Researcher: The target is a DUF2442 domain-containing protein from Acetobacteraceae: MKHHHFHVCGGQIWTPLFRGREKRIVLECSIGRVGFVTDTQQPADGIIYETVSDFQKWVMIHEAAAIQWD

The starting binder is this nanobody: QVQLQESGGGLVQPGGSLRLSCAASGFTSSTQMMYWVRQAPEKGLEWVSTILLSNGGTYYKDSVKGRFTVSRDNAKNTLYLQMNSLKPEDAAQYYCAAVEKEGGKQTTYRGQGTQVTVSS

Folding the sequences together gives this model.
């Protein structure tokens, strides 16, 4: 059972439950925001920033985990 | 076991340059990314730069863009941080970190750090 409150921090790779969905690689966490990239984007696409709240919603919607099982 | 050893720190004047190295041993094909973080006295860890091994993409904290360049020598398993136009606010202990994925498990390794001091 996933926790409703979880910590997002730099160095994490968040993997959706369903295969074929893009992963999020967290680069930076600061107060109130998360900077990340996806495993499907091009390097030139740059860093995506979201609020911590929006990142957590994505984690919940996709049942993502930072501990990867392959 | 992955071991990381930073080097190349030192004392430099404002506007000067340093090149940090992070020699890695024990790496396998499972390395996902490597990155630099830094810590000034009485401050938390601050992300500086990342290189993704999957596509070679490089990323930087806004305050260092255009001044710092992260790169990796694949043959030597060595991560570099070229730091140009150094400012007093860049003074910190710099740590290299690596993320490995093995057996479905993600592990983060960090070295002992190298000190960068910027003073006139």
């Amino acid at each position: 059972m996933k926790h409703h409150h979880f910590h997002v921090c730099g160095g994490q790779i968040w993997t959706p439950l369903f295969r074929g969905r893009e992963k999020r690689i967290v680069l930076e966490c600061s107060i109130g925001r998360v900077g990340f990239v996806t495993d499907t984007q091009q390097p030139a696409d740059g860093i995506i920033y979201e609020t911590v709240s929006d990142f957590q919603k994505w984690v919940m919607i996709h049942e993502a985990a930072a501990i990867q099982w392959d | 076991q992955v071991q990381l050893q930073e080097s190349g720190g030192g004392l430099v004047q404002p506007g000067g340059s340093l090149r940090l190295s992070c020699a890695a041993s024990g790496f396998t094909s499972s390395t996902q990314m490597m990155y630099w973080v830094r810590q000034a006295p009485e401050k938390g860890l601050e992300w500086v730069s990342t290189i993704l091994l999957s596509n070679g993409g490089t990323y930087y904290k806004d305050s260092v863009k255009g001044r710092f360049t992260v790169s990796r020598d694949n043959a030597k398993n060595t991560l570099y941080l070229q730091m140009n136009s150094l400012k007093p606010e860049d003074a910190a202990q710099y740590y290299c970190a690596a993320v490995e994925k093995e057996g479905g498990k993600q592990t983060t390794y960090r070295g002992q750090g190298t000190q960068v001091t910027v003073s006139s």

Where do they meet?

Modeller: All structures and binding effects here are computed predictions, with no laboratory measurement behind them. Numbering is sequential along each chain, not an antibody scheme. The binder's CDR1 and CDR3 loops meet target Gly11 and Ile13, while CDR2 and framework Trp47 cover a hydrophobic patch of target Ile25, Leu27, Val37, Pro43 and Ile47. Each trial is compared with the reference, the best design so far.

Researcher: The first trial is G57L+V99R+Q106V. CDR2's Gly57 grazes target Pro43. In CDR3, Val99 rests on target Gly11, while Gln106 hydrogen-bonds to that glycine's backbone and touches target Ile13.

Modeller: It ranks far lower, with no reliable binding pose. Losing the glutamine's bond may contribute, but the three substitutions cannot be separated.

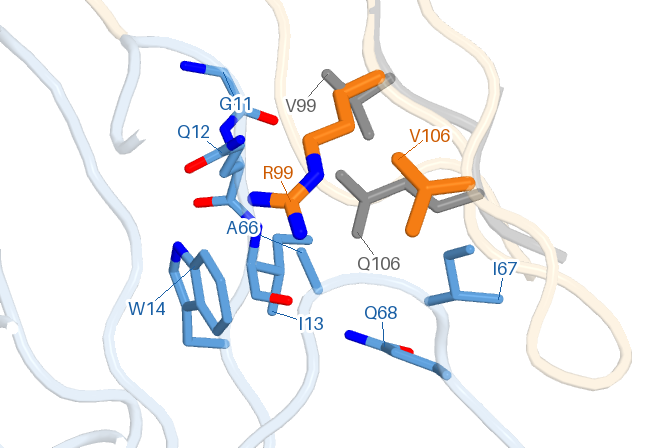
V99R and Q106V on the reference pose near target Gly11 and Ile13, with old side chains gray, new ones orange and target residues blue. Throughout, dashed lines are the polar contacts of just the one model drawn; the text follows the consensus of the predictions, so the two can differ.

Researcher: What about K105G? This CDR3 lysine only brushes target Gln68.

Modeller: The calculation favors it, making it the reference. Gly105 lies lightly against target Ile67 and Trp69, binder Glu102 gains a backbone hydrogen bond to Trp69, and binder Lys101 is no longer near the like-charged target Lys23. Glycine's flexibility may let the loop settle better.

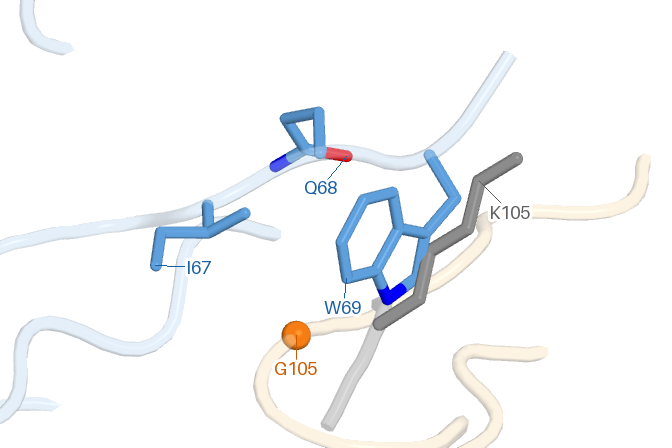
K105G beside target Ile67, Gln68 and Trp69.

Researcher: And Q106I? Gln106 now hydrogen-bonds to the target backbone at Gly11 and Ile13, contacts Ile13 and Gln68, and pairs backbones with Ile67 and Trp69.

Modeller: This is a far poorer predicted binder and cannot be placed confidently. Isoleucine lacks the amide that probably anchors the loop.

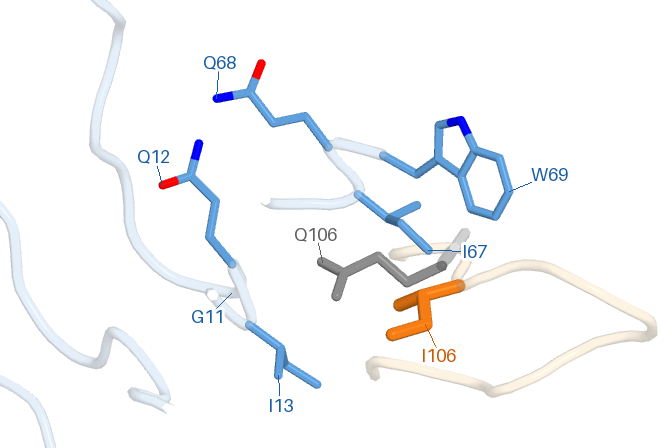
Q106I among target Gly11, Ile13 and Gln68.

Researcher: Q32W changes a CDR1 residue lying against target Ile13. What happens?

Modeller: The modelled interaction gets much weaker, leaving no dependable pose. The indole may be too bulky here.

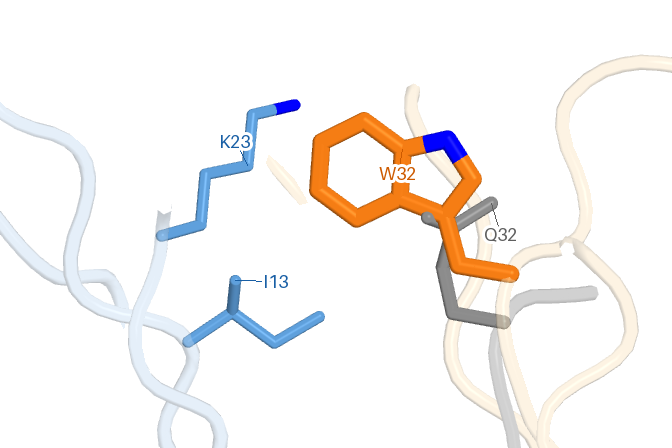
Q32W near target Ile13 and Lys23.

Researcher: Next is E102R+G104L+G105L. Glu102 has its backbone bond to target Trp69, and both glycines skim target Ile67 and Trp69.

Modeller: It ranks higher and becomes the reference. Arg102 has no steady contact, but Leu104 meets target Thr15 and Leu105 covers target Ile67 and Trp69. Binder Lys101 touches target Ile13 and bonds to Thr15, though it nears Lys23 again. Added burial may help, but no single substitution can take the credit.

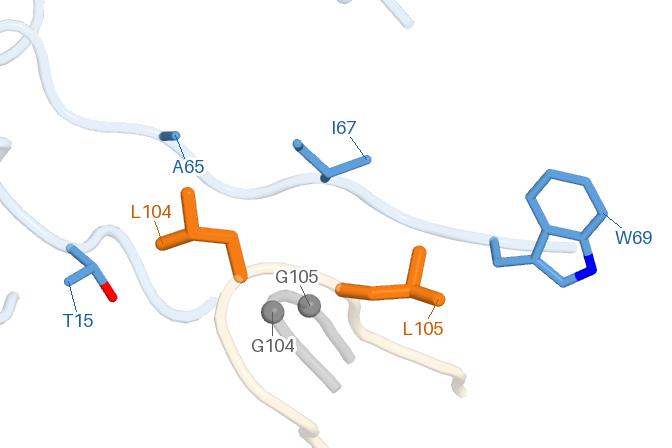
G104L and G105L with target Thr15, Ile67 and Trp69.

Researcher: How does Y59R+V99I+L105D fare? CDR2's Tyr59 covers target Leu27, Val37 and Ile47, Val99 meets target Gly11, and Leu105 meets target Ile67 and Trp69.

Modeller: It is strongly disfavored by the calculation, and no trustworthy pose emerges. Putting two charges against hydrophobic surfaces is a plausible cause.

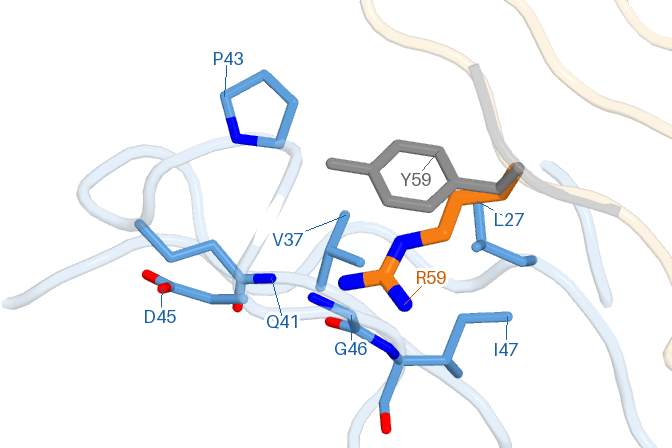
Y59R on the reference pose, near target Leu27, Val37 and Ile47.

Researcher: What of M33I in CDR1? Met33 spans target Gly11, Ile13 and Ile25.

Modeller: It is expected to reduce affinity greatly, and the binder's placement becomes uncertain. Although also hydrophobic, branched isoleucine may not fit where flexible methionine does.

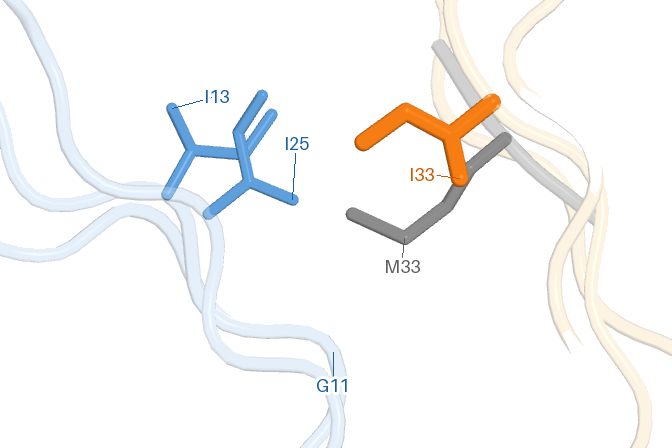
M33I with target Gly11, Ile13 and Ile25.

Researcher: G57A adds a methyl where glycine just reaches target Pro43.

Modeller: That ranks lower. Alanine makes fuller contact with the proline, so the contacts do not explain the loss.

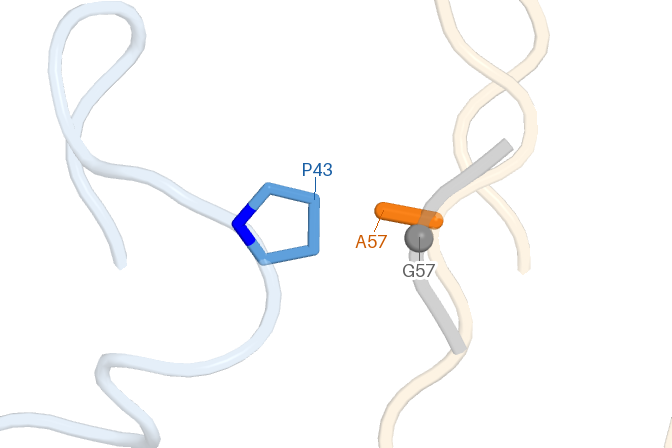
G57A beside target Pro43.

Researcher: And L104D+T107R+T108L? In CDR3, Leu104 touches target Thr15, Thr107 grazes target Gln68 and Trp69, and Thr108 hydrogen-bonds to that Gln68.

Modeller: The result is a much poorer predicted binder. Asp104 only brushes target Ile67, and the other two hold no steady contact. Binder Lys101 loses target Ile13 and Thr15, and binder Gln106 loses its bond to Ile13, suggesting that the whole loop loosens.

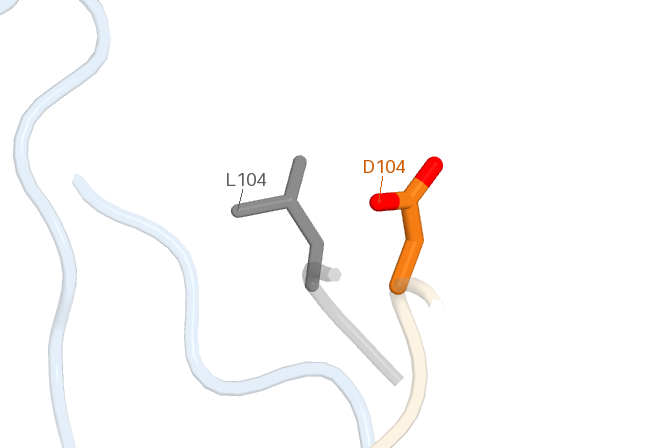
L104D, with the old binder laid onto the new pose.

Researcher: Consider L52M+L105S+T108Q. CDR2's Leu52 rests on target Ile25, Leu105 on target Ile67 and Trp69, and Thr108 bonds to target Gln68.

Modeller: It ranks far lower. Met52 keeps its contact, Ser105 has no stable partner, and Gln108 leans on target Trp69. Binder Gln106 gains target Ile67, but Met33 loses target Ile13, and Lys101 and Leu104 lose target Thr15. These scattered losses probably outweigh the gains.

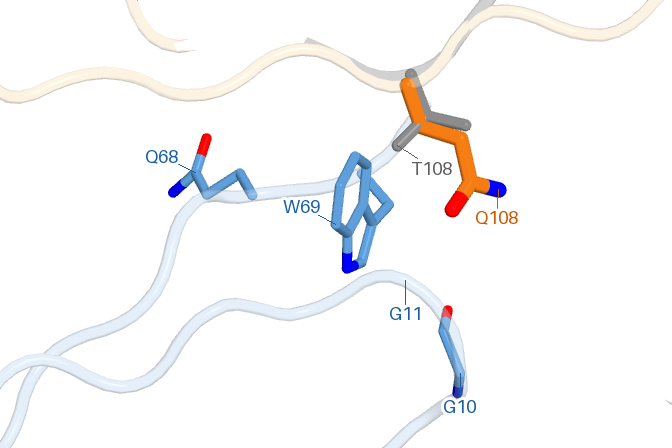
T108Q near target Gly10, Gln68 and Trp69.

Researcher: What does L104D do alone, replacing the leucine against target Thr15?

Modeller: The modelled interaction gets weaker. Aspartate only skims target Ile67, binder Lys101 loses its bond to target Thr15, and binder Gln106 loses its packing against target Gln68. A short, charged side chain seems to support this loop less well.

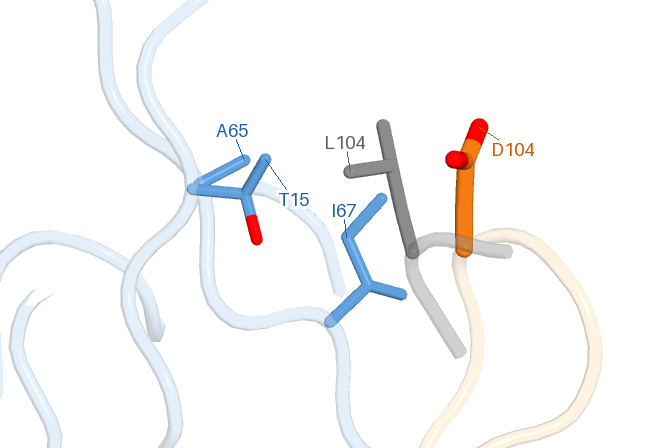
L104D with target Thr15, Ala65 and Ile67.

Researcher: L105G removes the side chain covering target Ile67 and Trp69. How does that compare?

Modeller: It is expected to enhance affinity and becomes the reference. Glycine touches both only lightly, but binder Arg102 now lies against Trp69 and makes a backbone hydrogen bond to it. Binder Lys101 and Leu104 lose target Thr15, and Lys101 also loses target Ile13. Both substitutions to glycine at 105 bring this backbone bond, suggesting that loop shape matters more than the leucine's contacts.

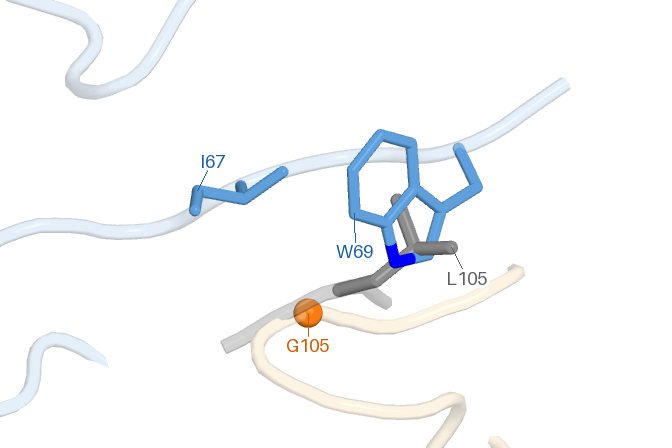
L105G beside target Ile67 and Trp69.

Researcher: Then Q32E+K101I+R102I? Gln32 touches target Ile13, Lys101 has no steady partner, and Arg102 holds target Trp69.

Modeller: It ranks about level, so the reference stays. Glu32 and Ile102 preserve the old contacts, Ile101 grazes target Ile13, and binder Thr108 loses its bond to target Gln68. The preserved contacts may explain the tolerance.

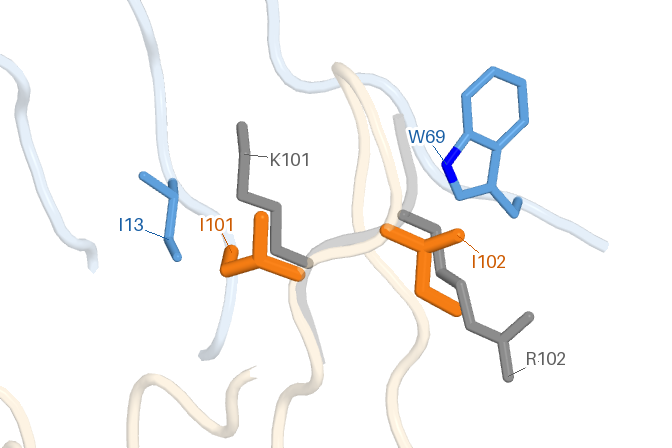
R102I and K101I with target Ile13 and Trp69.

Researcher: What about T108W, at the threonine bonded to target Gln68?

Modeller: The calculation strongly disfavors it and gives no reliable pose. Bulk is a likely cause, since the previous trial loses that bond without an evident net cost.

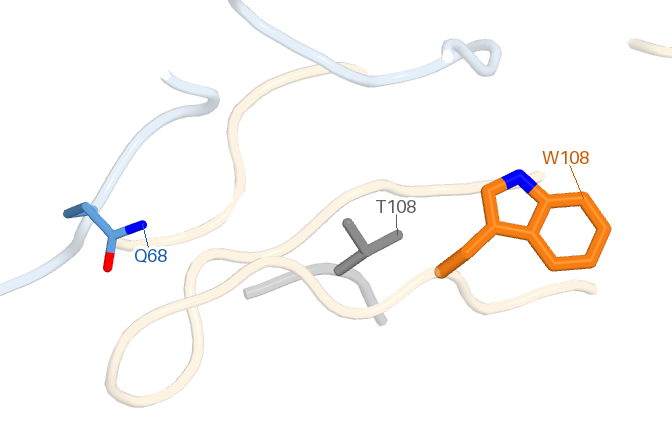
T108W beside target Gln68.

Researcher: And Y59R alone, where tyrosine covers target Leu27, Val37 and Ile47?

Modeller: A large reduction in affinity is expected, with no credible placement. Charged arginine probably substitutes poorly for an aromatic ring on this nonpolar patch.

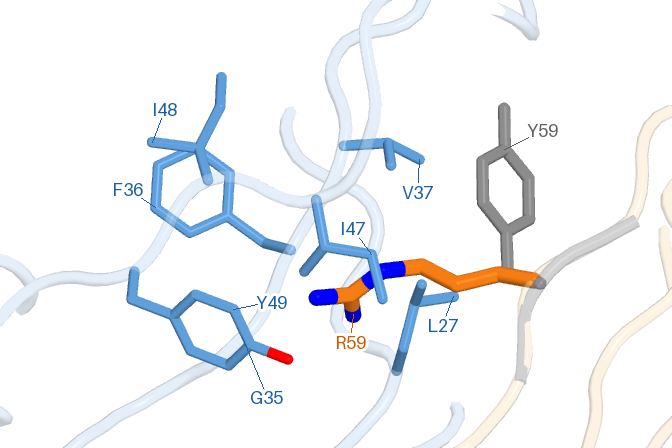
Y59R on the reference pose, among target Leu27, Val37 and Ile47.

Researcher: T108R again replaces the hydrogen-bond partner of target Gln68.

Modeller: It is a poorer predicted binder. Arginine bonds to the backbone of target Gly10 instead, and binder Asn55 loses contact with target Pro43. The longer side chain may shift the binder.

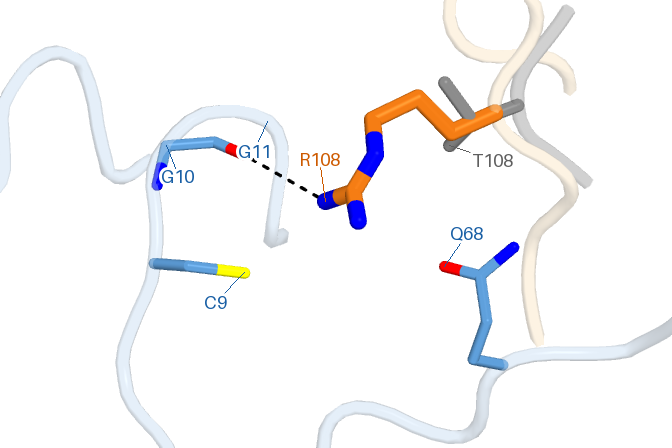
T108R near target Gly10 and Gln68.

Researcher: How about R102M? Arg102 lies against target Trp69 and makes a backbone bond to it.

Modeller: The modelled interaction is essentially unchanged, and the reference stays. Methionine keeps both contacts, so the charge appears dispensable.

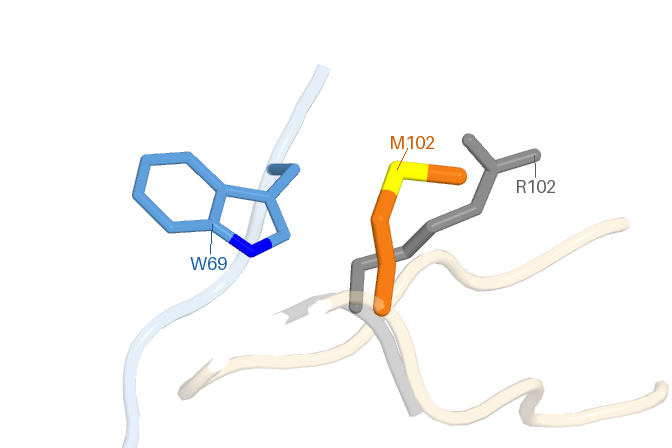
R102M beside target Trp69.

Researcher: And T107N, where threonine brushes target Gln68 and Trp69?

Modeller: The calculation has no clear preference, so it is not carried forward. Asparagine grazes those two and target Asp70, probably too lightly to matter.

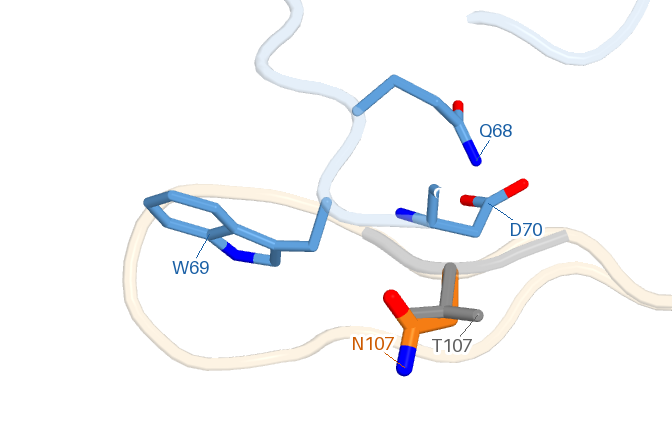
T107N with target Gln68, Trp69 and Asp70.

Researcher: What about T50F+R102W+Q106V? CDR2's Thr50 meets target Leu27, Arg102 holds target Trp69, and Gln106 bonds to target Gly11, Ile13, Ile67, Gln68 and Trp69.

Modeller: It ranks far lower, without a dependable pose. Losing the glutamine's amide would fit the Q106I result, though either new aromatic ring could also interfere.

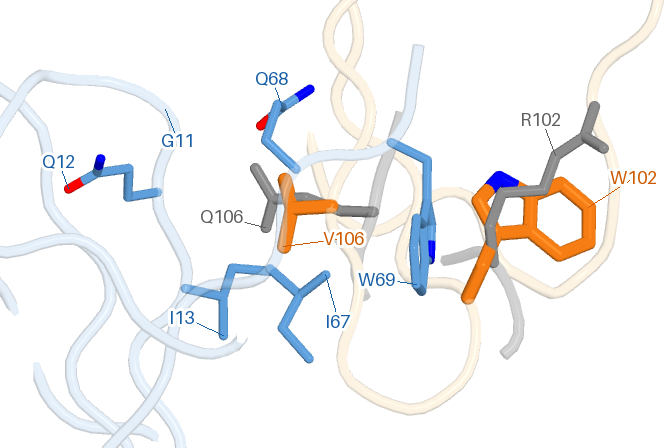
Q106V and R102W on the reference pose, near target Gly11, Ile13 and Trp69.

Researcher: Which design is best overall?

Modeller: The reference after L105G, which differs from the start by E102R+G104L+K105G. It is a far better predicted binder than the start, with moderate confidence in its modelled interface. Its sequence is: QVQLQESGGGLVQPGGSLRLSCAASGFTSSTQMMYWVRQAPEKGLEWVSTILLSNGGTYYKDSVKGRFTVSRDNAKNTLYLQMNSLKPEDAAQYYCAAVEKRGLGQTTYRGQGTQVTVSS

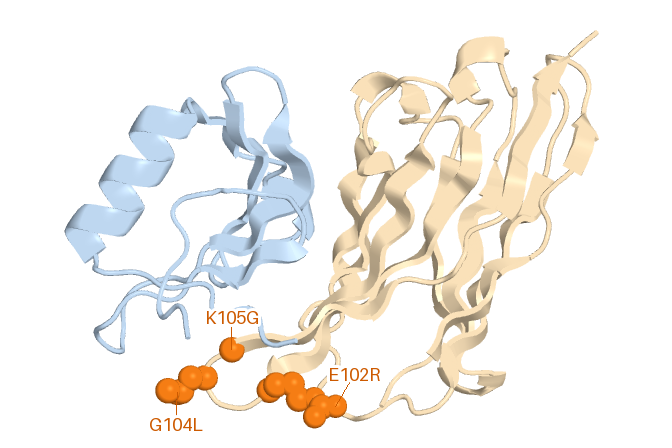
The final complex, with the target pale blue, the binder pale orange and side chains that differ from the start as orange spheres.

Researcher: What does this target want from a binder?

Modeller: The predictions favor hydrophobic cover: aromatic Tyr59 over target Leu27, Val37 and Ile47, and flexible Met33 across target Gly11, Ile13 and Ile25. Binder Tyr35, Trp47, Thr50, Leu52, Asn55 and Val99 add contacts, though no trial isolates them. In CDR3, the predictions favor Gln106 for its hydrogen bonds, a small threonine at 108, and glycine at 105, which appears to let position 102 bond to target Trp69. Arginine and methionine serve about equally at 102, and leucine outranks aspartate at 104, at least alongside Leu105.

The calculation disfavors tryptophan at binder position 32, isoleucine at 33, alanine at 57, arginine at 59, a branched hydrophobic residue at 106 and large side chains at 108. An added contact is no assurance of better predicted binding, because the loop's backbone also has to fit.